The target was a Streptomyces protein containing a glycoside hydrolase family 97 C-terminal domain, represented by a sequence that may cover only one domain: PARHNAASDAGELGLAVLYESGVQNLSGTPESYDARPEARRFLERLPAAWDETRLLTGAPGTLAVLARRAGPRWFLGAIQAGPARTVEVPLRIGRGRWLVETVTDGPSGLRRETRPAHGGATLTLPVVADGGFAATACRWHPGRTSC

The starting design was a helical minibinder of 94 residues: DDELFDYEELSNANDEEKAEAVAKLYAIAENGDEETVEDAAFAFMILLPREAYNEFASDLNKDSDDDDEDASVEKLKKIIKKYGKKMKKSFIKS

Folding the sequences together gives this model.
């Protein structure tokens, strides 16, 4: 999927959230996602439809970070134009205790990380040049370690 | 819902502030009700470095029965004590 789109691998996952019709607008085949388990994990969890959408942060033409909710879960997608940078994302998805699973572009491919976050936290995420990220947020309950 | 701690302040805490927060979490875990212990557990998760968080998460899942999707209050107290003791020993040695 490298040559026919401008987004990084994490950016393509972010586009699945940014596009209202999700997965069907992604480049690549289901078989190519089998070789990238973090991408498959994220895409398998995407809903067919969204209940709510919020713009978390952005700048016209250079950055868009959206959160979309389906039931108790929120999904974040981000795309940016320009050089590599750190993006600060206000997590405006509701009060309470959350787990956030992020997928970013790492040196060895997609990197999935899970961290706790309270409602109102600001996430700090690395974004490669002309890249993006994806994330899933779910309510934390004792014993829960992943979304 | 979780006003017991200023989570932004905890995220930015230095080592001495973290040690103080750990002491408060210990006290809450020993004497708190179920909801308070849950709040303390979440605050503790925010304090953990990334590597320790992964170990904590693994320990939590390793001891779970497949049919037991909820951690009991007692399981949470044991985990808080285990990792709190590790942090205290690390803080004292450094």
């Amino acid at each position: 999927p490298a040559r026919h789109n401008a987004a990084s691998d994490a950016g393509e996952l972010g586009l699945a959230v940014l596009y209202e019709s999700g997965v069907q607008n992604l480049s690549g085949t289901p078989e190519s996602y089998d070789a990238r388990p973090e991408a498959r994990r994220f895409l398998e969890r995407l809903p067919a439809a969204w209940d709510e959408t919020r713009l978390l942060t952005g700048a016209p033409g250079t950055l868009a970070v959206l959160a979309r909710r389906a039931g108790p879960r929120w999904f974040l997608g981000a795309i940016q134009a320009g050089p590599a940078r750190t993006v600060e994302v206000p997590l405006r998805i509701g009060r309470g205790r959350w787990l956030v699973e992020t997928v970013t572009d790492g040196p060895s491919g997609l990197r999935r990380e899970t961290r706790p976050a309270h409602g109102g936290a600001t996430l700090t995420l690395p974004v490669v040049a002309d890249g993006g990220f994806a994330a899933t947020a779910c309510r934390w309950h004792p014993g829960r370690t992943s979304c | 819902d979780d006003e017991l701690f200023d989570y932004e302040e905890l995220s930015n805490a230095n080592d001495e502030e973290k040690a103080e927060a750990v002491a408060k979490l210990y006290a809450i875990a020993e004497n708190g009700d179920e909801e308070t212990v849950e709040d303390a557990a979440f605050a503790f998760m925010i304090l953990l470095p990334r590597e320790a968080y992964n170990e904590f998460a693994s320990d939590l899942n390793k001891d779970s029965d497949d049919d037991d999707e909820d951690a009991s209050v007692e399981k949470l107290k044991k985990i808080i004590k285990k990792y709190g003791k590790k942090m205290k020993k690390s803080f004292i040695k450094s």

The site comprised target strands carrying R97 to L99 and E113 to H118, together with a loop from W140 to T145. Helix 3 of the binder lay against R97, P116 and W140, helix 4 ran from E113 to the loop, and helices 1 and 5 touched H118 and P142, respectively. Throughout, residues numbered above 94 belong to the target and the others to the binder. All structures and binding outcomes were computed, and none was measured.

Each candidate was made from the baseline, the best design up to that point. The first carried Y7F, in helix 1, where the tyrosine rested against target H118. Against the target, the Y7F form was predicted to perform on a par with the baseline, and it was not kept. Phenylalanine made the same contact, suggesting that the hydroxyl added little.

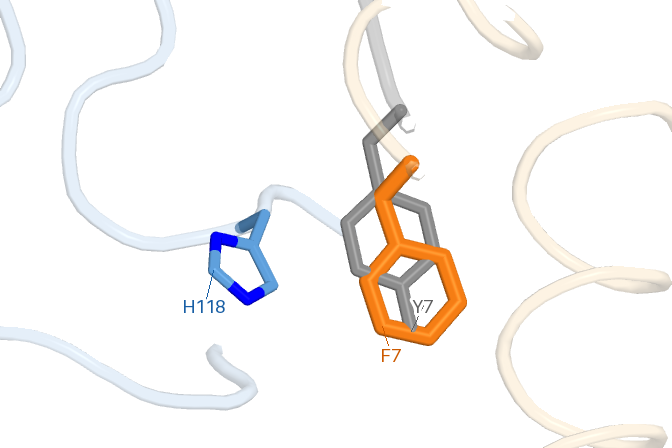
Y7F beside target H118, with the old side chain gray, the new one orange and the target's residues blue. Only one of the repeated predictions is pictured each time, with dashes for its possible hydrogen bonds; only those that persist from model to model count as bonds in the text.

The next candidate combined I46L and L48I. I46, in helix 3, touched target P116, while L48, in the following loop, made a backbone hydrogen bond to R115. In comparison to the baseline, this binder showed a gain in predicted affinity and became the new baseline. L46 reached both P116 and A117, I48 had no lasting contact, and binder Y53 gained packing against T114. Moving the side-chain branch points may have settled the binder against the strand, although neither replacement could be credited alone.

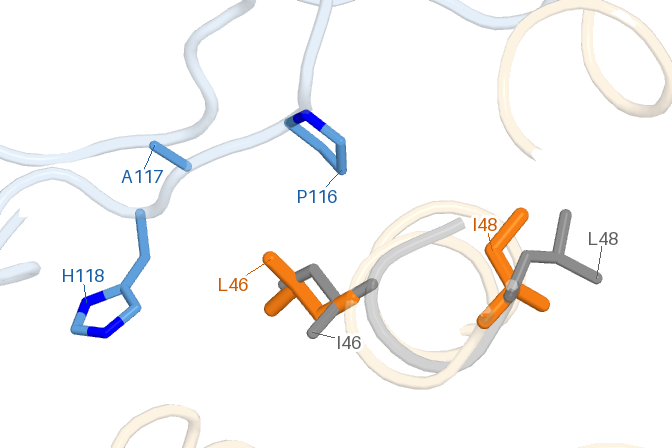
I46L and L48I near target P116, A117 and H118.

F42Y added a hydroxyl to a helix 3 ring surrounded by target R97, P116, A117, H118 and W140. The variant was predicted to be a far worse binder than the baseline. It could not be placed on the target with confidence, so its contacts were unknown. Plausibly, the pocket offered the hydroxyl neither room nor a hydrogen-bonding partner.

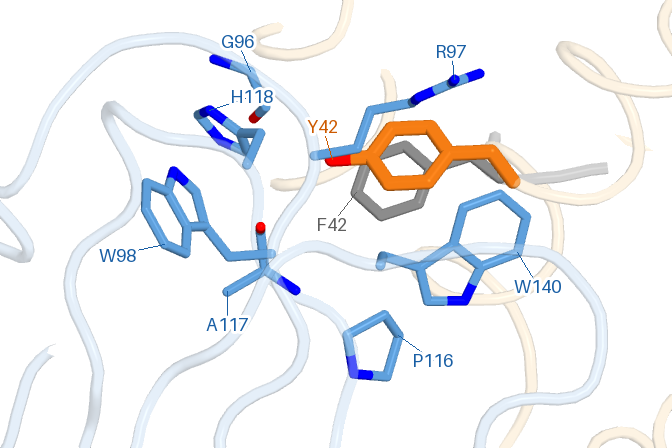
F42Y laid onto the earlier design's pose, among target R97, P116, H118 and W140.

F42W put a larger ring at the same position and was paired with A41D, whose alanine only grazed target W140. Per the model, binding moved sharply downward from the baseline. Again no reliable arrangement emerged. The indole may have been too bulky, or the aspartate's charge poorly accommodated beside W140.

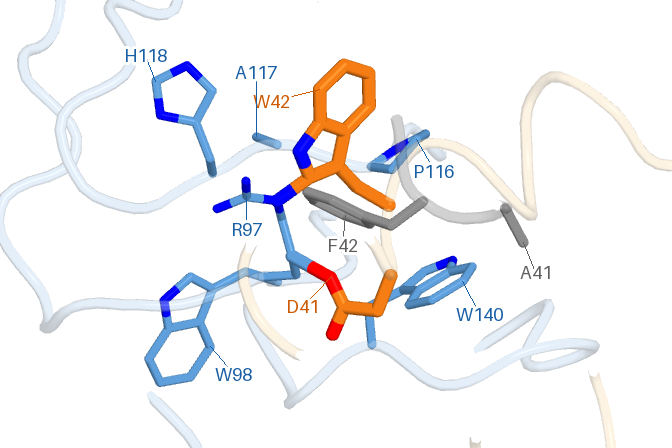
F42W and A41D with target R97, P116, H118 and W140.

E3W replaced a glutamate in the binder's N-terminal loop that had no regular partner on the target. In this variant, modelled recognition of the target was poorer than in the baseline. The tryptophan lay against G96 and H118, but binder M45 lost its contact with P116. New packing at the rim may thus have come at the expense of the centre.

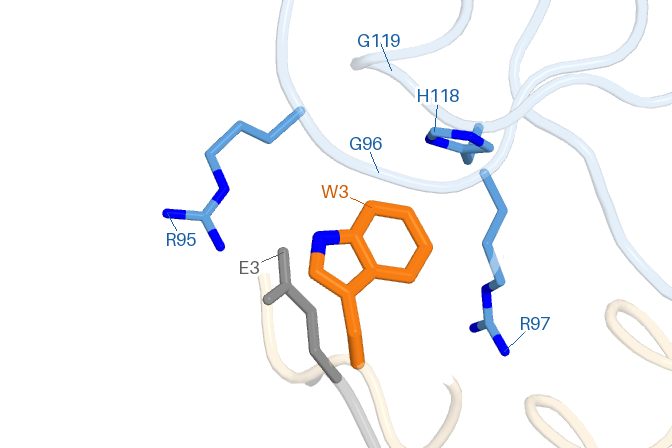
E3W near target G96, R97 and H118.

Y53F removed a hydroxyl from helix 4. The tyrosine packed against target L99, T114 and P116 and formed hydrogen bonds to W140 and the backbone of R144. As a result of the replacement, predicted affinity fell below that of the baseline. F53 kept T114 and P116 but lost L99 and both hydrogen bonds, and binder A57 and L60 lost their packing on the target loop. New contacts from Y7, E8 and N61 did not compensate. Unlike the hydroxyl of Y7, this one appeared to fasten the binder to the loop.

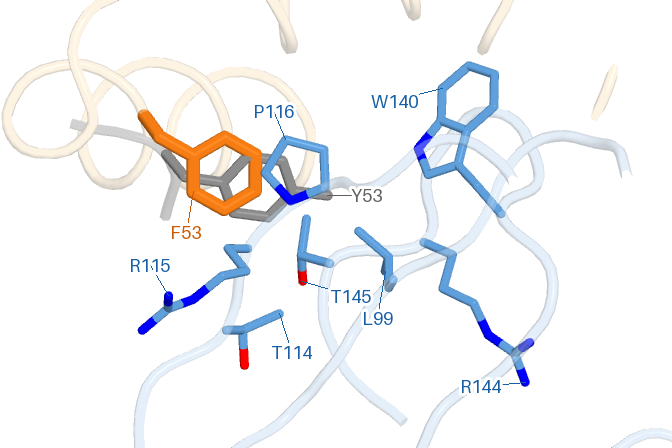
Y53F among target L99, T114, P116, W140 and R144.

R50N and L60A shortened two side chains in helix 4. R50 lay against target R115 despite their shared positive charge, and L60 covered P142 and G143. The doubly replaced form performed worse than the baseline in the prediction. N50 still touched R115, whereas A60 scarcely reached G143. Lost nonpolar contact could have outweighed any relief from repulsion, but R50N might itself have been harmful.

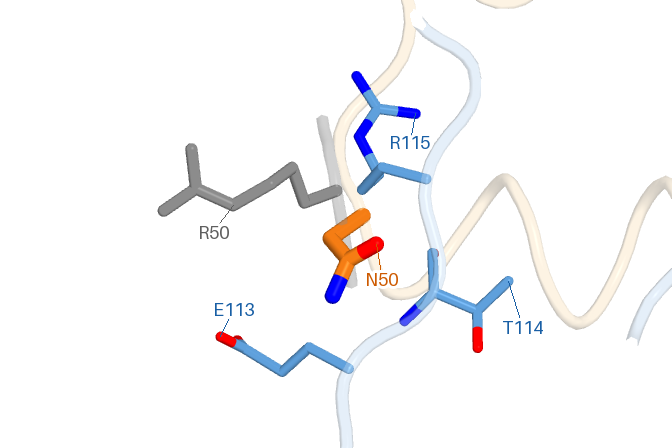
R50N beside target E113, T114 and R115.

Another candidate changed the leucine over target P142 and G143 by L60V and added S72K, at a helix 5 position without steady contact. Compared with the baseline, it showed a gain in computed affinity, and both replacements were carried forward. V60 retained both loop contacts, K72 stayed off the target, and binder L46 lost its packing on P116. Valine may have fitted the loop more compactly, or lysine may have helped by offsetting the binder's negative charge. The contacts did not settle the matter.

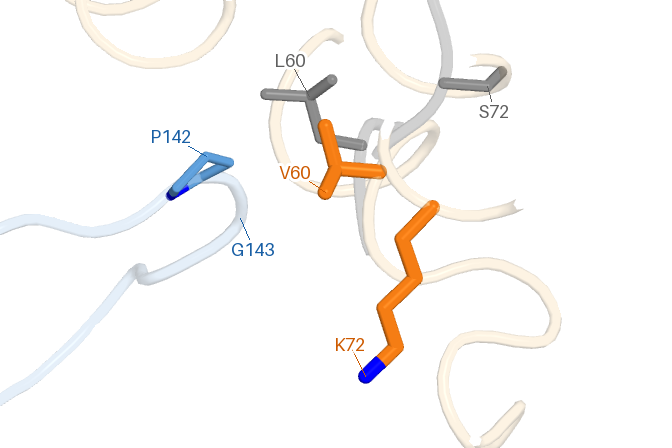
L60V and S72K, shown with target P142 and G143.

D39Q placed a neutral amide in helix 3, where the aspartate formed a salt bridge with target R97. This variant was predicted to be a better binder than the baseline and took its place. Q39 packed against R97, which lost its salt bridge to binder E38 but gained others to E3 and E35. Binder E8 also formed a hydrogen bond to H118. The longer, uncharged side chain probably supported the arginine while leaving it free to pair with other acids.

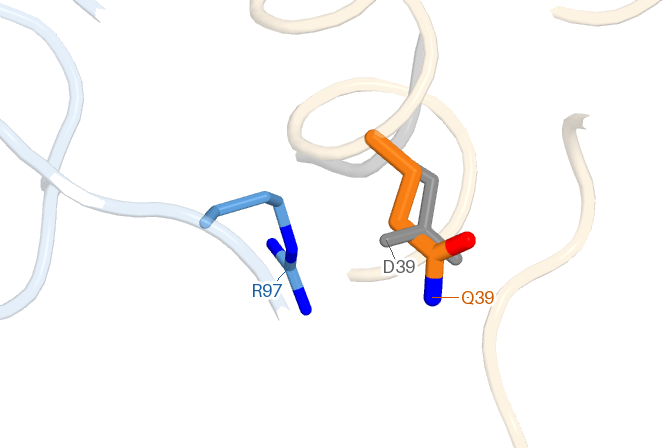
D39Q beside target R97.

F42A removed the ring that sat among target R97, P116, A117, H118 and W140. Modelled binding dropped far below the baseline, and no trustworthy complex was obtained. A methyl group presumably left the pocket empty. Taken with the tyrosine and tryptophan candidates, this pointed to a site closely matched to phenylalanine.

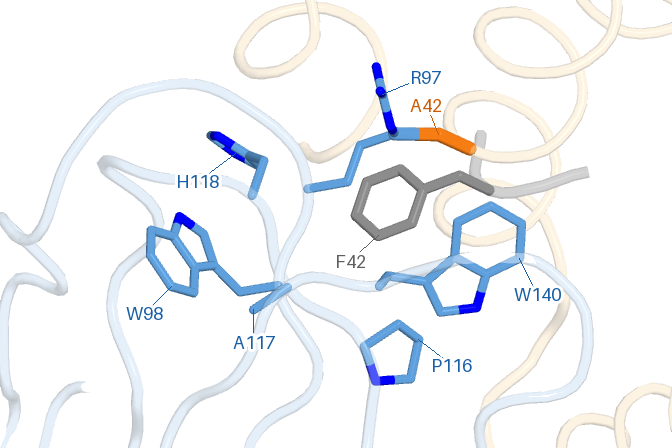
F42A among target R97, P116, H118 and W140.

E3S and N61S introduced two serines. E3 now formed a salt bridge with target R97, and N61, in helix 4, touched G143 and hydrogen-bonded to its backbone. Predicted recognition of the target was about equal to that of the baseline, which was retained. S3 had no persistent contact, S61 only brushed G143, and Q39 left R97. However, binder D2 took over the salt bridge and L46 regained P116, which may have offset the losses.

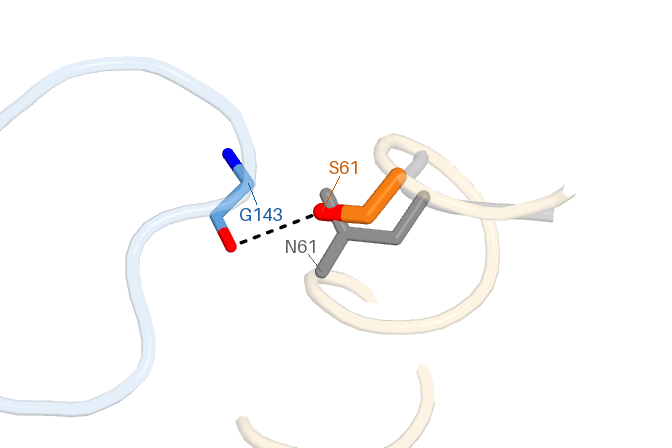
N61S beside target G143.

M45L altered a helix 3 residue resting on target P116, and the accompanying D59Q altered a helix 4 residue with no stable contact. As a result of the pair, predicted affinity was gained, and the candidate became the baseline. L45 touched W140 as well as P116, while Q59 remained off the target. A branched, less flexible side chain spanning the two rings was a likely explanation, though a contribution from D59Q could not be excluded.

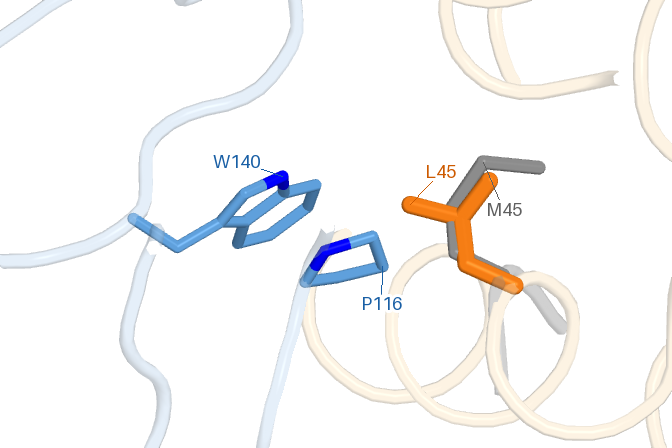
M45L with target P116 and W140.

N61S was then made alone, again replacing the asparagine bonded to the backbone of target G143. This form was predicted to perform far worse than the baseline. Serine hardly reached G143, and binder Y53 lost its hydrogen bond to W140, suggesting a looser hold on the loop. Since N61S had been tolerated alongside E3S in an earlier baseline, its cost apparently depended on the rest of the sequence.

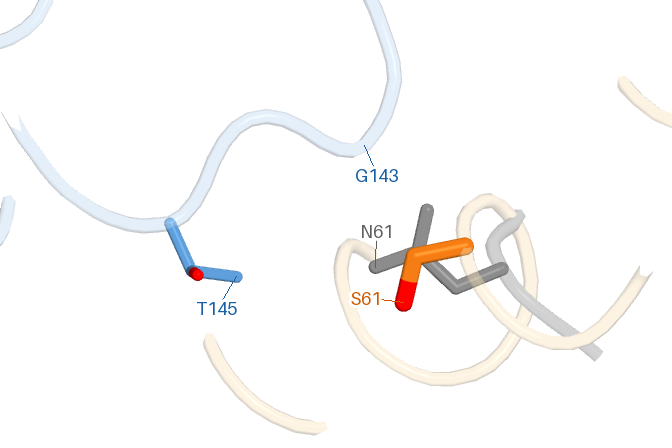
N61S near target G143 and T145.

A21H and E38S changed a helix 2 alanine that did not engage the target and a helix 3 glutamate that leaned on P142. In comparison to the baseline, computed affinity was essentially unchanged, and the pair was not adopted. H21 found no steady partner and S38 still touched P142, so that contact seemed to need neither length nor charge.

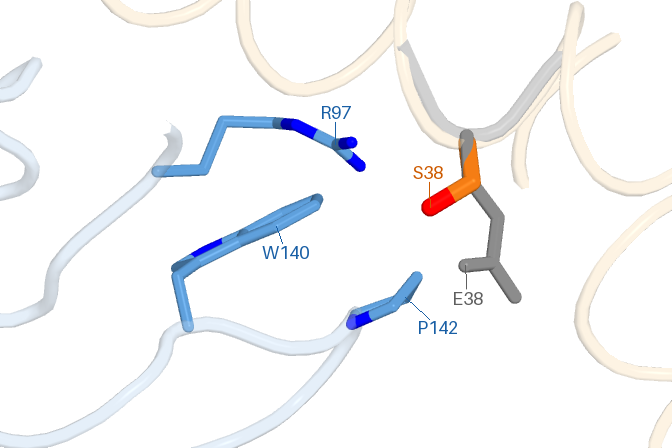
E38S near target R97, W140 and P142.

D2P was combined with R50N. D2, in the N-terminal loop, had no sustained contact in the baseline, and R50 still lay against target R115. The variant was modelled as a far worse binder than the baseline. N50 formed a hydrogen bond to R115 and P2 stayed clear of the target, but R97 lost its salt bridge with E3 and its packing with Q39. Proline may have redirected the terminus, or the long arginine at position 50 may have been useful despite its charge.

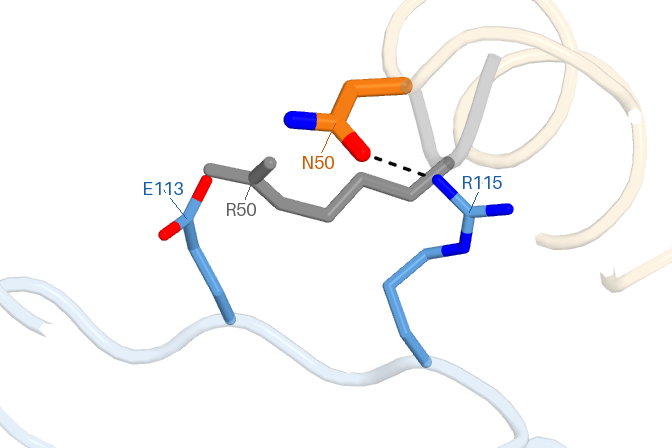
R50N with target E113 and R115.

Q39L and L46I both fell in helix 3, where Q39 lay against target R97 and L46 only lightly touched P116 and H118. Per the model, binding moved steeply downward from the baseline, and the binder's position was too uncertain to assign contacts. Isoleucine had been accommodated at position 46 in the starting design, which cast suspicion on the loss of a polar group beside R97, but the two effects were not separated.

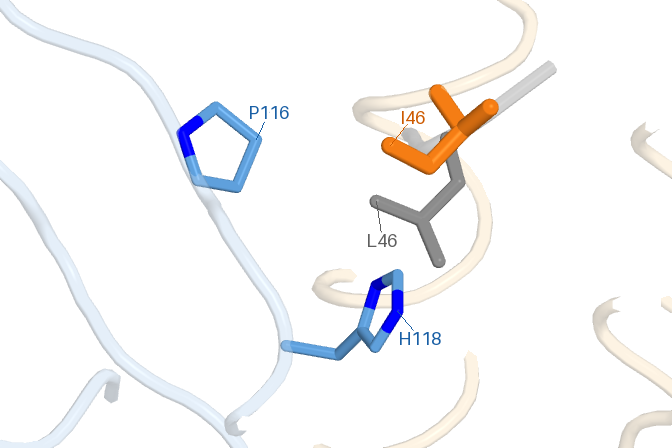
L46I laid onto the earlier design's pose, beside target P116 and H118.

The best design overall carried D39Q, M45L, I46L, L48I, D59Q, L60V and S72K. It was predicted to bind far better than the start, through a confidently modelled interface, and had this sequence: DDELFDYEELSNANDEEKAEAVAKLYAIAENGDEETVEQAAFAFLLLIPREAYNEFASQVNKDSDDDDEDAKVEKLKKIIKKYGKKMKKSFIKS

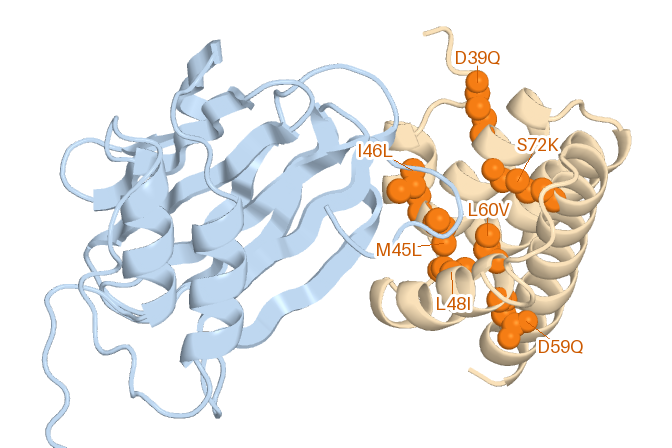
The final complex, with the target pale blue, the binder pale orange and the side chains that differ from the start as orange spheres.

For this target, the predictions favored a closely fitted nonpolar centre: phenylalanine at binder position 42, in the pocket bounded by R97, P116, A117, H118 and W140, with leucine at 45 across P116 and W140. At the target loop they favored tyrosine at 53 and asparagine at 61 for their hydrogen bonds, and a nonpolar residue at 60, such as valine, large enough to cover P142 and G143. Target R97 was best served by glutamine at 39 with acidic residues nearby. The preferences at 45 and 60, like those for L46 and I48, rested on paired replacements.

Positions 7 and 38 tolerated the changes tried. The predictions argued against resizing F42, removing the Y53 hydroxyl, placing tryptophan at position 3 or, in the best design, shortening N61. They also disfavored the combinations containing Q39L or R50N, even though the latter removed an apparent clash of charges.